# Designing a minibinder for a phage integrase SAM-like domain

The target is a phage integrase SAM-like domain-containing protein from Xenorhabdus, possibly just one domain of it.

Target sequence: MLRRAEKISWDELLEEYFRSHMLRPTTKRSYDEVKRGFVNFMGETMLPEEVTHRDVLRWRCYLLGQKKQSVHSWNNKVVHLWAIFNFGIEKRLLPNSQNPFNGVTGKK

Starting design, a 77-residue minibinder: NKILKKIAEIFIKYLKSGKKKEAEFVLSSLKAYLEKNEDDKDGSDDAELVYNVLSAMLANPGNIDAGAKALLDFLDQ

Predicted structure:
């Protein structure tokens, strides 16, 4: 009998990612900082599986429009989260059929 | 970094052409560079990020286009 799916937390997802990849401590901090920024924007109660493409676009609008972050800074955040979500979907840790970070990077 | 962008472009070209062994060689070469340059601050975090995304694209061909867009946009100056 297959185990019922449990909803993975952000910290658990990141721990699984770090367990599966060779990363320097500075790179791990970068992933943690990007994740914290997104979670702060979305709210502490949002789980990774609940993130939609529209949520990601709202974050982009906030960071580029209100916080005046550069497109390069935005693209950097997207690449980090894209990698985490791709891993989570591939490993069946997330039930999503599509990565919510697909196609949201911009040109400078 | 111009060098990282060229590496990513070469990898993506090989992978889309069905030249998996050549793509794997590019990836292993990048891994060797990372291991040799453990404390290199100039682009070493970017190199690890590039390595991880290229590895993800190799592992899941269905996401090659999305991964390539994200990575190349990030590496574009």
């Amino acid at each position: 009998m297959l185990r019922r799916a449990e909803k993975i937390s952000w910290d658990e997802l990141l721990e699984e990612y770090f367990r599966s990849h060779m990363l320097r401590p500075t790179t791990k901090r970068s992933y943690d900082e990007v994740k914290r920024g997104f979670v702060n924007f979305m709210g502490e109660t949002m789980l990774p599986e609940e993130v939609t493409h529209r949520d990601v676009l709202r974050w982009r609008c906030y960071l580029l429009g209100q916080k005046k972050q550069s497109v390069h800074s935005w693209n950097n955040k997207v690449v980090h989260l894209w990698a985490i979500f791709n891993f989570g979907i591939e490993k069946r840790l997330l039930p999503n059929s599509q990565n919510p970070f697909n196609g949201v990077t911009g040109k400078k | 970094n111009k060098i990282l962008k060229k590496i990513a472009e070469i990898f993506i070209k090989y992978l889309k052409s069905g030249k998996k062994k050549e793509a794997e060689f590019v990836l292993s070469s990048l891994k060797a560079y990372l291991e040799k340059n453990e404390d290199d601050k100039d682009g070493s975090d970017d190199a690890e990020l590039v390595y991880n995304v290229l590895s993800a694209m190799l592992a899941n061909p269905g996401n090659i286009d999305a991964g390539a867009k994200a990575l190349l946009d990030f590496l574009d100056q």

All complexes here are models, and the binding outcomes are predicted from them rather than measured.

The binder's helix 3 meets the target's Arg24 loop through Glu48, and target Val79, His80 and Trp82 through Leu49 and Ala56. Helix 4 runs from Asn63 and Ala66, on target Trp82, to Asp73, paired with target Lys107, and Phe74, beside target His72. Mutations always refer to the binder, and each variant is built on and compared with the best design so far.

## 1. Glu38Asn/Glu48Gln/Phe74Asn

This variant is predicted to bind far worse. Asn38 gains a hydrogen bond to target Arg24, but neutral Gln48 loses the salt bridge there and the bond to target Thr27. Asn74 no longer reaches target His72. Either loss could matter, and the starting design stays.

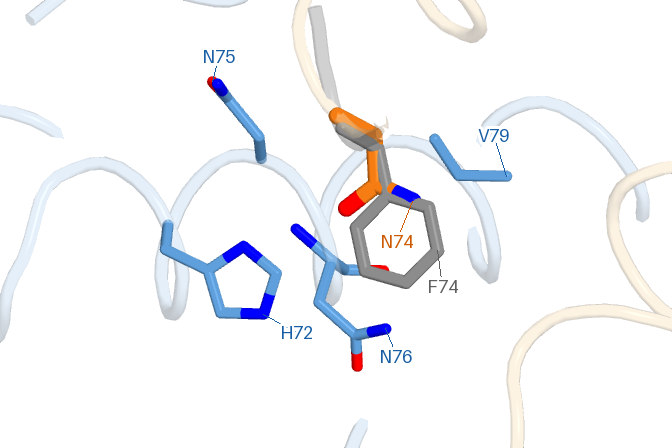
Phe74Asn beside target His72, Asn75, Asn76 and Val79, with the old side chain gray, the new one orange and target residues blue. Dashes in these pictures mark polar contacts in a single prediction; a bond that most other predictions lack is treated as absent in the text.

## 2. Leu34Met/Asn63Glu

The prediction for this pair is affinity-neutral, so it is not kept. Met34 drops a backbone hydrogen bond to target Arg24. Glu63 stays on target Trp82 and trades target Asn86 for Asn102 as its bonding partner. Binder Asn60 picks up Asn86, perhaps compensating.

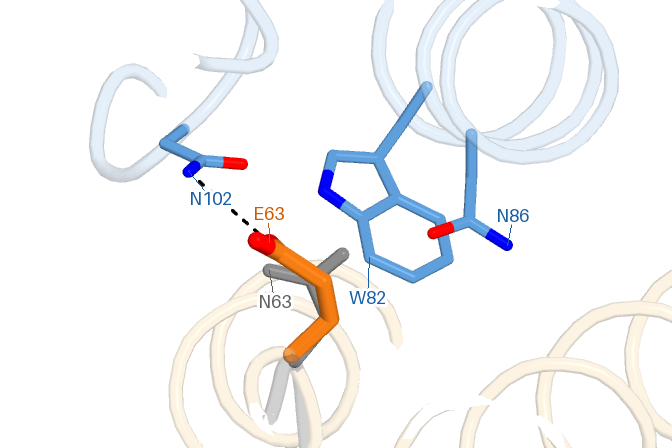
Asn63Glu with target Trp82, Asn86 and Asn102.

## 3. Ala56Pro/Asn63Tyr/Asp76Trp

Set against the target, this variant shows a large predicted loss in affinity. The model cannot place it reliably, so its contacts are unknown. Proline lacks the amide hydrogen a helix needs and may distort helix 3 where Ala56 met target Trp82.

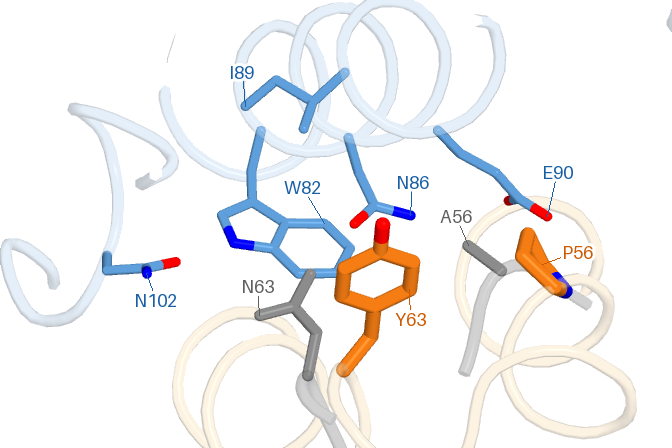
Asn63Tyr and Ala56Pro near target Trp82, Asn86 and Glu90.

## 4. Glu35Ile/Asn63Asp/Ala70Glu

The variant is expected to bind much more weakly. Ile35 makes no lasting contact, and Asp63 loses the bond to target Asn86. Glu70 reaches target Trp82, Asn102, Gly103 and Thr105, while binder Ala66 leaves Trp82. A long, charged side chain may crowd this spot despite adding contacts.

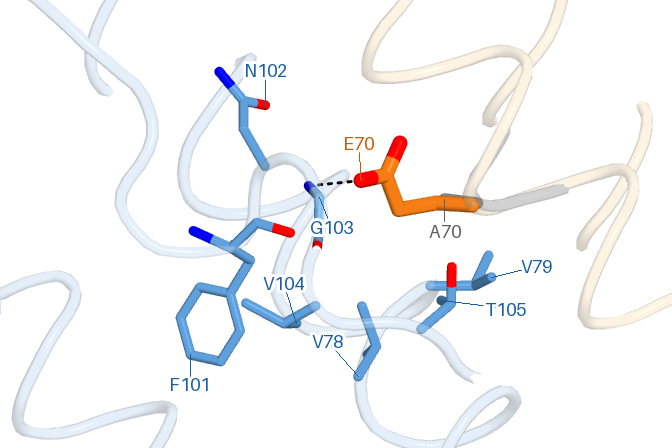
Ala70Glu among target Val79, Asn102, Gly103 and Thr105.

## 5. Ala66Gly/Asp73Asn

These mutations are predicted to be strongly affinity-reducing. Gly66 lacks the methyl group that rested on target Trp82 and Asn102, and glycine tends to loosen helices. Asn73 keeps its hydrogen bonds but, being uncharged, loses the salt bridge to target Lys107.

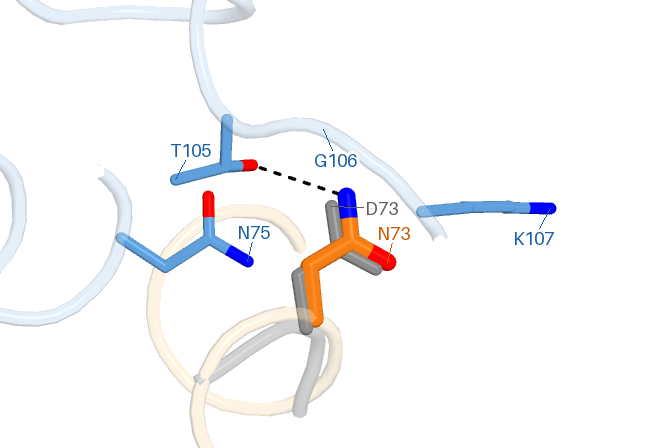
Asp73Asn with target Asn75, Thr105 and Lys107.

## 6. Glu48Asp/Ala66Val/Phe74Tyr

Here the models give a gain in affinity, and all three mutations are carried forward. Asp48 is shorter but keeps the charge and the bonds to target Arg24 and Thr27. Val66 still rests on target Trp82 and Asn102. Tyr74 preserves the ring's packing and adds a hydrogen bond to target Asn76. That bond plausibly helps, although no mutation is isolated.

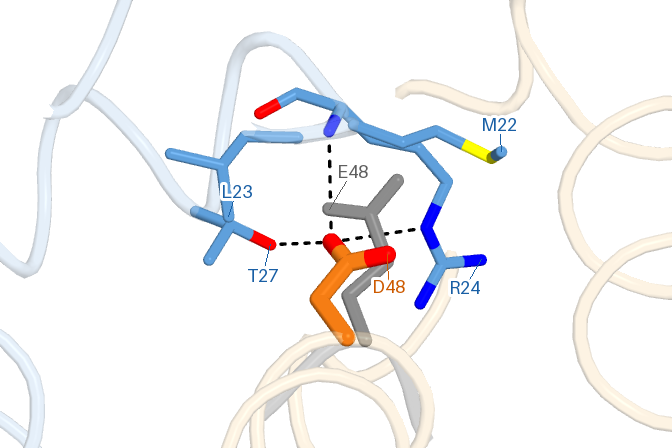
Glu48Asp with target Leu23, Arg24 and Thr27.

## 7. Asn37Trp/Lys41Tyr/Tyr74Thr

This variant binds far worse in the prediction. Neither new aromatic loop residue finds a stable partner. Thr74 makes hydrogen bonds involving the backbone but loses the ring's packing against target His72 and Asn76, probably because it is too small.

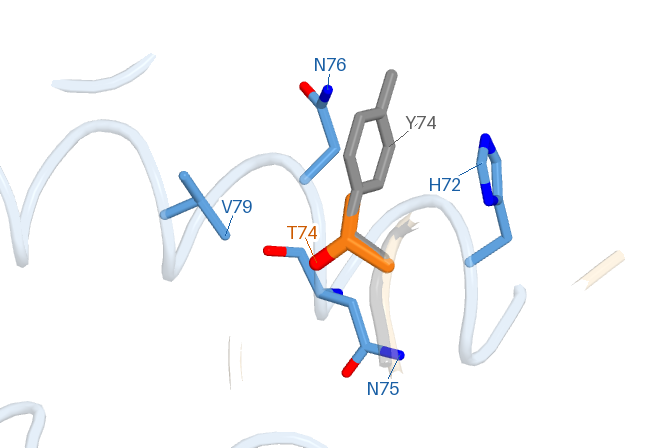
Tyr74Thr with target His72, Asn75, Asn76 and Val79.

## 8. Glu38Ala/Asn60Ile

The computed effect is strongly affinity-reducing. Glu38 only grazed target Arg24, as does Ala38. Ile60 replaces a hydrogen bond to target Glu90 with nonpolar contact, a poor match for a carboxylate. These modest changes do not fully explain so large a drop.

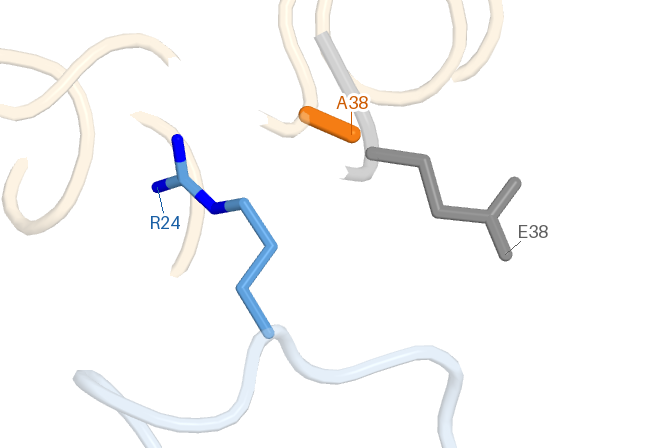
Glu38Ala near target Arg24.

## 9. Gly43Val/Ser44Asn

The models show essentially no change in affinity, and the pair is not retained. Val43 adds packing and a backbone bond to target Arg24, while Asn44 keeps the backbone bond serine made. Binder Asp45 shifts from target Ser30 toward Arg24 and Thr26. This loop seems able to exchange contacts without net benefit.

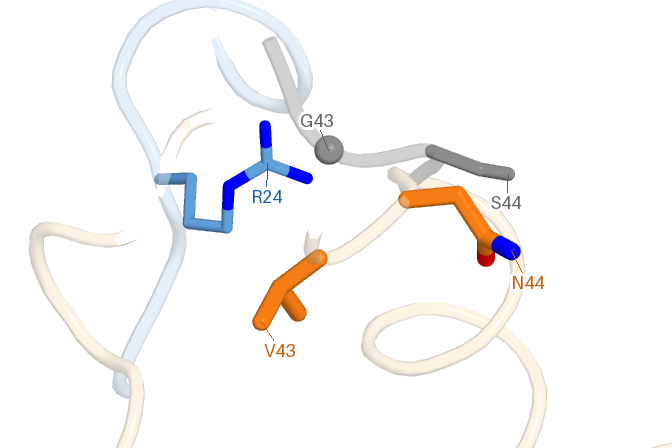
Gly43Val and Ser44Asn beside target Arg24, with the old binder laid onto the new pose.

## 10. Val66Tyr/Tyr74Asn

The variant is predicted to bind worse. Tyr66 touches target Trp82 and Asn102, as valine did, so its bulk wins no new partner. Asn74 bonds to the backbone of target Asn76 but loses His72, again suggesting that this site suits a ring.

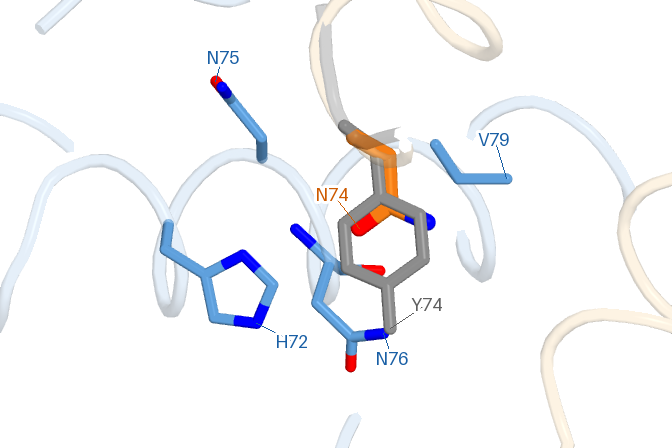
Tyr74Asn with target His72, Asn75, Asn76 and Val79.

## 11. Glu38Tyr/Ala56Val

This pair is modeled as sharply affinity-reducing. Tyr38 now lies against target Arg24 and Pro25, and Val56 reaches target Asn86 as well as Trp82. Meanwhile, binder Asp48 leaves target Leu23, and binder Lys69 loses its bond to target Thr105. The added bulk may disturb how the binder sits.

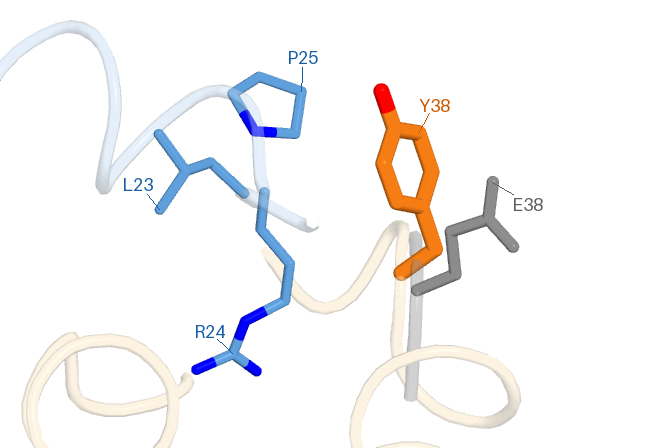
Glu38Tyr with target Leu23, Arg24 and Pro25.

## 12. Lys41Ser/Val66Ser

The outcome is a predicted gain in affinity, and both mutations join the best design so far. Ser66 keeps valine's packing on target Trp82 and Asn102 and hydrogen-bonds to both, a good use of a small hydroxyl side chain. Ser41 has no persistent contact, but nearby binder Asn37 and Asp40 gain bonds to target Arg24 and Thr26, respectively. Either site could contribute.

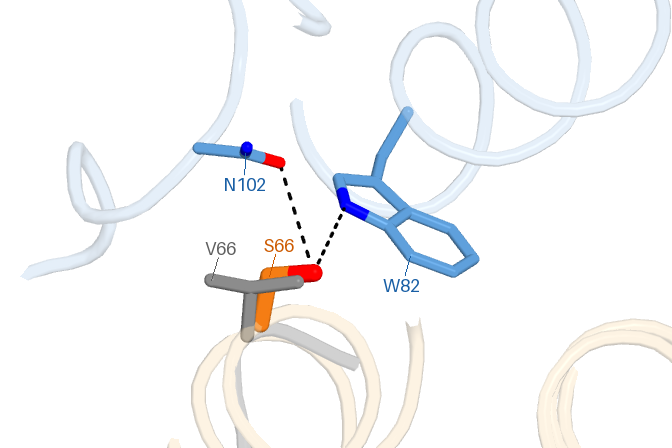
Val66Ser with target Trp82 and Asn102.

## 13. Leu71Phe/Tyr74Met

This variant is expected to bind far worse, and its placement is too uncertain to read contacts. Methionine has neither the ring nor the hydroxyl of Tyr74. Leu71 only brushed target Val79, so a larger residue there might instead upset the binder's own packing.

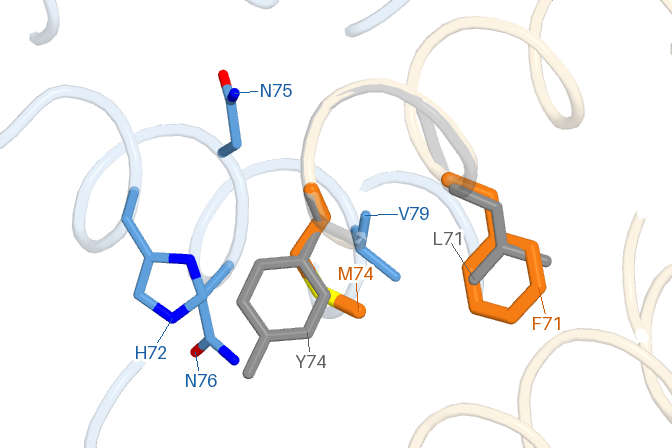
Tyr74Met and Leu71Phe near target His72, Asn75, Asn76 and Val79.

## 14. Asn63Tyr/Ala70Gly/Gln77Arg

The prediction is strongly affinity-reducing. Tyr63 lies on target Trp82 and Asn86 but gives up the hydrogen bond to the latter. Arg77 loses glutamine's bond to target His72 and brings positive charge near target Lys108. Gly70 changes little in contact but may weaken helix 4.

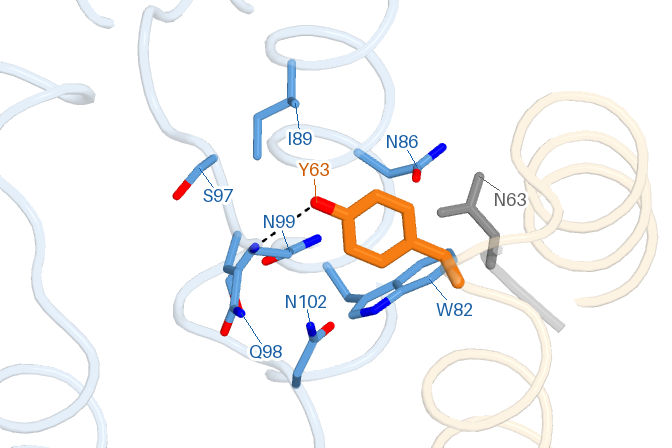
Asn63Tyr near target Trp82, Asn86 and Asn102.

## 15. Leu34Met/Glu38Ala/Val53Arg

Against the target, these mutations give a large computed loss in affinity. Met34 loosens leucine's packing on target Met22 and Arg24, and Ala38 remains peripheral. Arg53 stays on target Trp82 and bonds to the backbone of Val79, but a charge may be costly on this largely nonpolar patch.

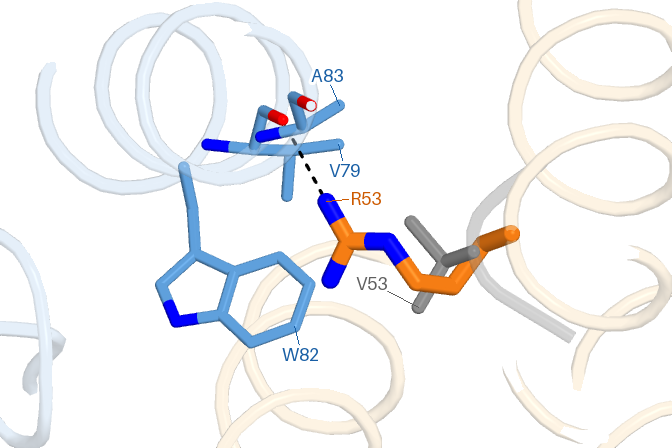
Val53Arg with target Val79, Trp82 and Ala83.

## 16. Leu34Trp/Lys69Leu

The variant is predicted to bind much worse. Trp34 keeps target Arg24 but leaves Met22, as do binder Lys31 and Glu35, suggesting that the large ring displaces helix 2. Leu69 loses lysine's contact with target Gly103.

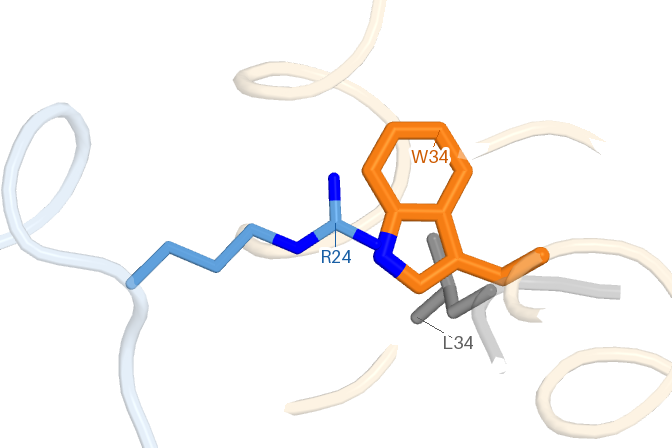
Leu34Trp beside target Arg24, with the old binder laid onto the new pose.

## 17. Asp40Glu/Tyr74Phe

These mutations are expected to reduce affinity. The longer Glu40 loses aspartate's hydrogen bonds to target Thr26. Phe74 keeps the ring's packing but cannot bond to target Asn76. This fits a useful role for the tyrosine hydroxyl without isolating it.

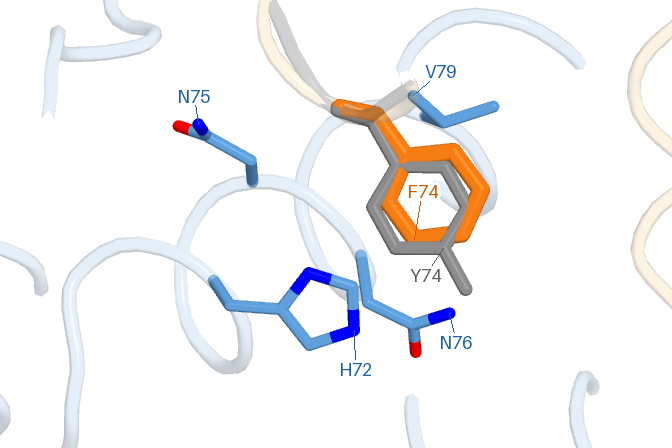
Tyr74Phe with target His72, Asn75, Asn76 and Val79.

## 18. Asn37Gln/Gln77Ser

Predicted affinity is about unchanged, so neither mutation is kept. Gln37 loses the backbone bond to target Arg24, and binder Asp40 sheds some contacts. Ser77 still bonds to target His72, through its backbone, and adds a bond to target Asn75, possibly offsetting those losses.

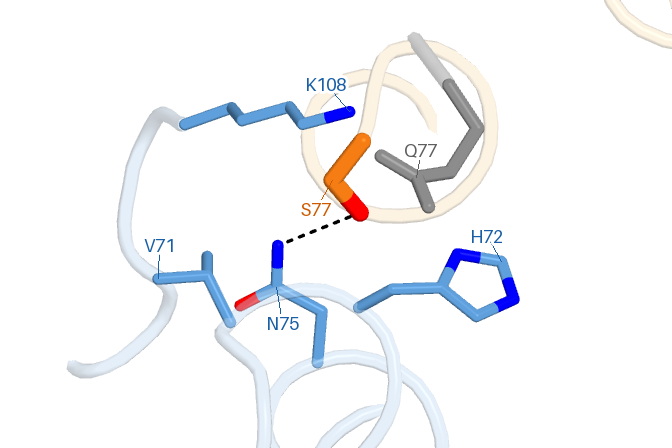
Gln77Ser with target His72, Asn75 and Lys108.

## 19. Lys69Gln/Leu71Trp

This variant binds far worse in the models, which find no dependable arrangement for it. Gln69 removes a charge beside target Gly103, and Trp71 adds considerable bulk. Both aromatic replacements of Leu71 accompany uncertain complexes, hinting at limited room, though each comes with another mutation.

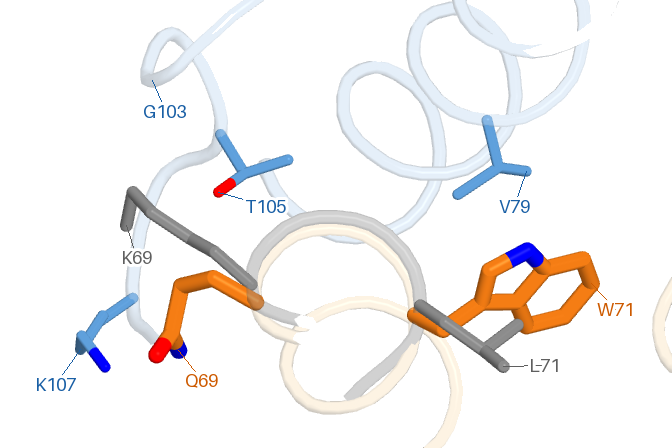
Lys69Gln and Leu71Trp near target Val79, Gly103, Thr105 and Lys107.

## What this target wants

The best design overall is variant 12, which carries Lys41Ser/Glu48Asp/Ala66Ser/Phe74Tyr. It is predicted to bind better than the start, with a confidently modeled interface.

Final sequence: NKILKKIAEIFIKYLKSGKKKEAEFVLSSLKAYLEKNEDDSDGSDDADLVYNVLSAMLANPGNIDSGAKALLDYLDQ

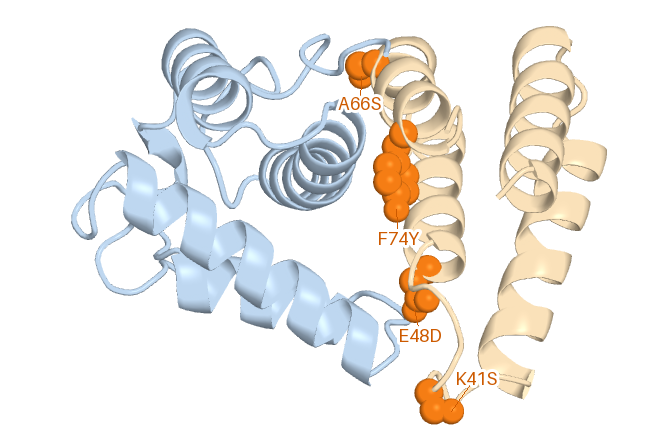
The final complex, with the target pale blue, the binder pale orange and side chains that differ from the start as orange spheres.

Every variant combines mutations, so preferences at single positions are inferences. The predictions favor an acid at binder position 48, facing target Arg24 and Thr27, and another at 73, facing target Lys107. They favor an aromatic ring at 74, preferably tyrosine, which covers target His72 and Val79 and bonds to Asn76.

Around target Val79 and Trp82, the favored design keeps nonpolar Leu49, Val53 and Ala56, with a small hydrogen-bonding serine at 66. Polar side chains at binder positions 60, 63 and 77 suit target Glu90, Asn86 and His72, respectively, while binder Leu34 covers target Met22.

The predictions argue against neutralizing the two acids, removing the ring at 74, putting proline or glycine into the contacting helices, charging positions 53 or 70, and placing large aromatics at 34, 63 or 71.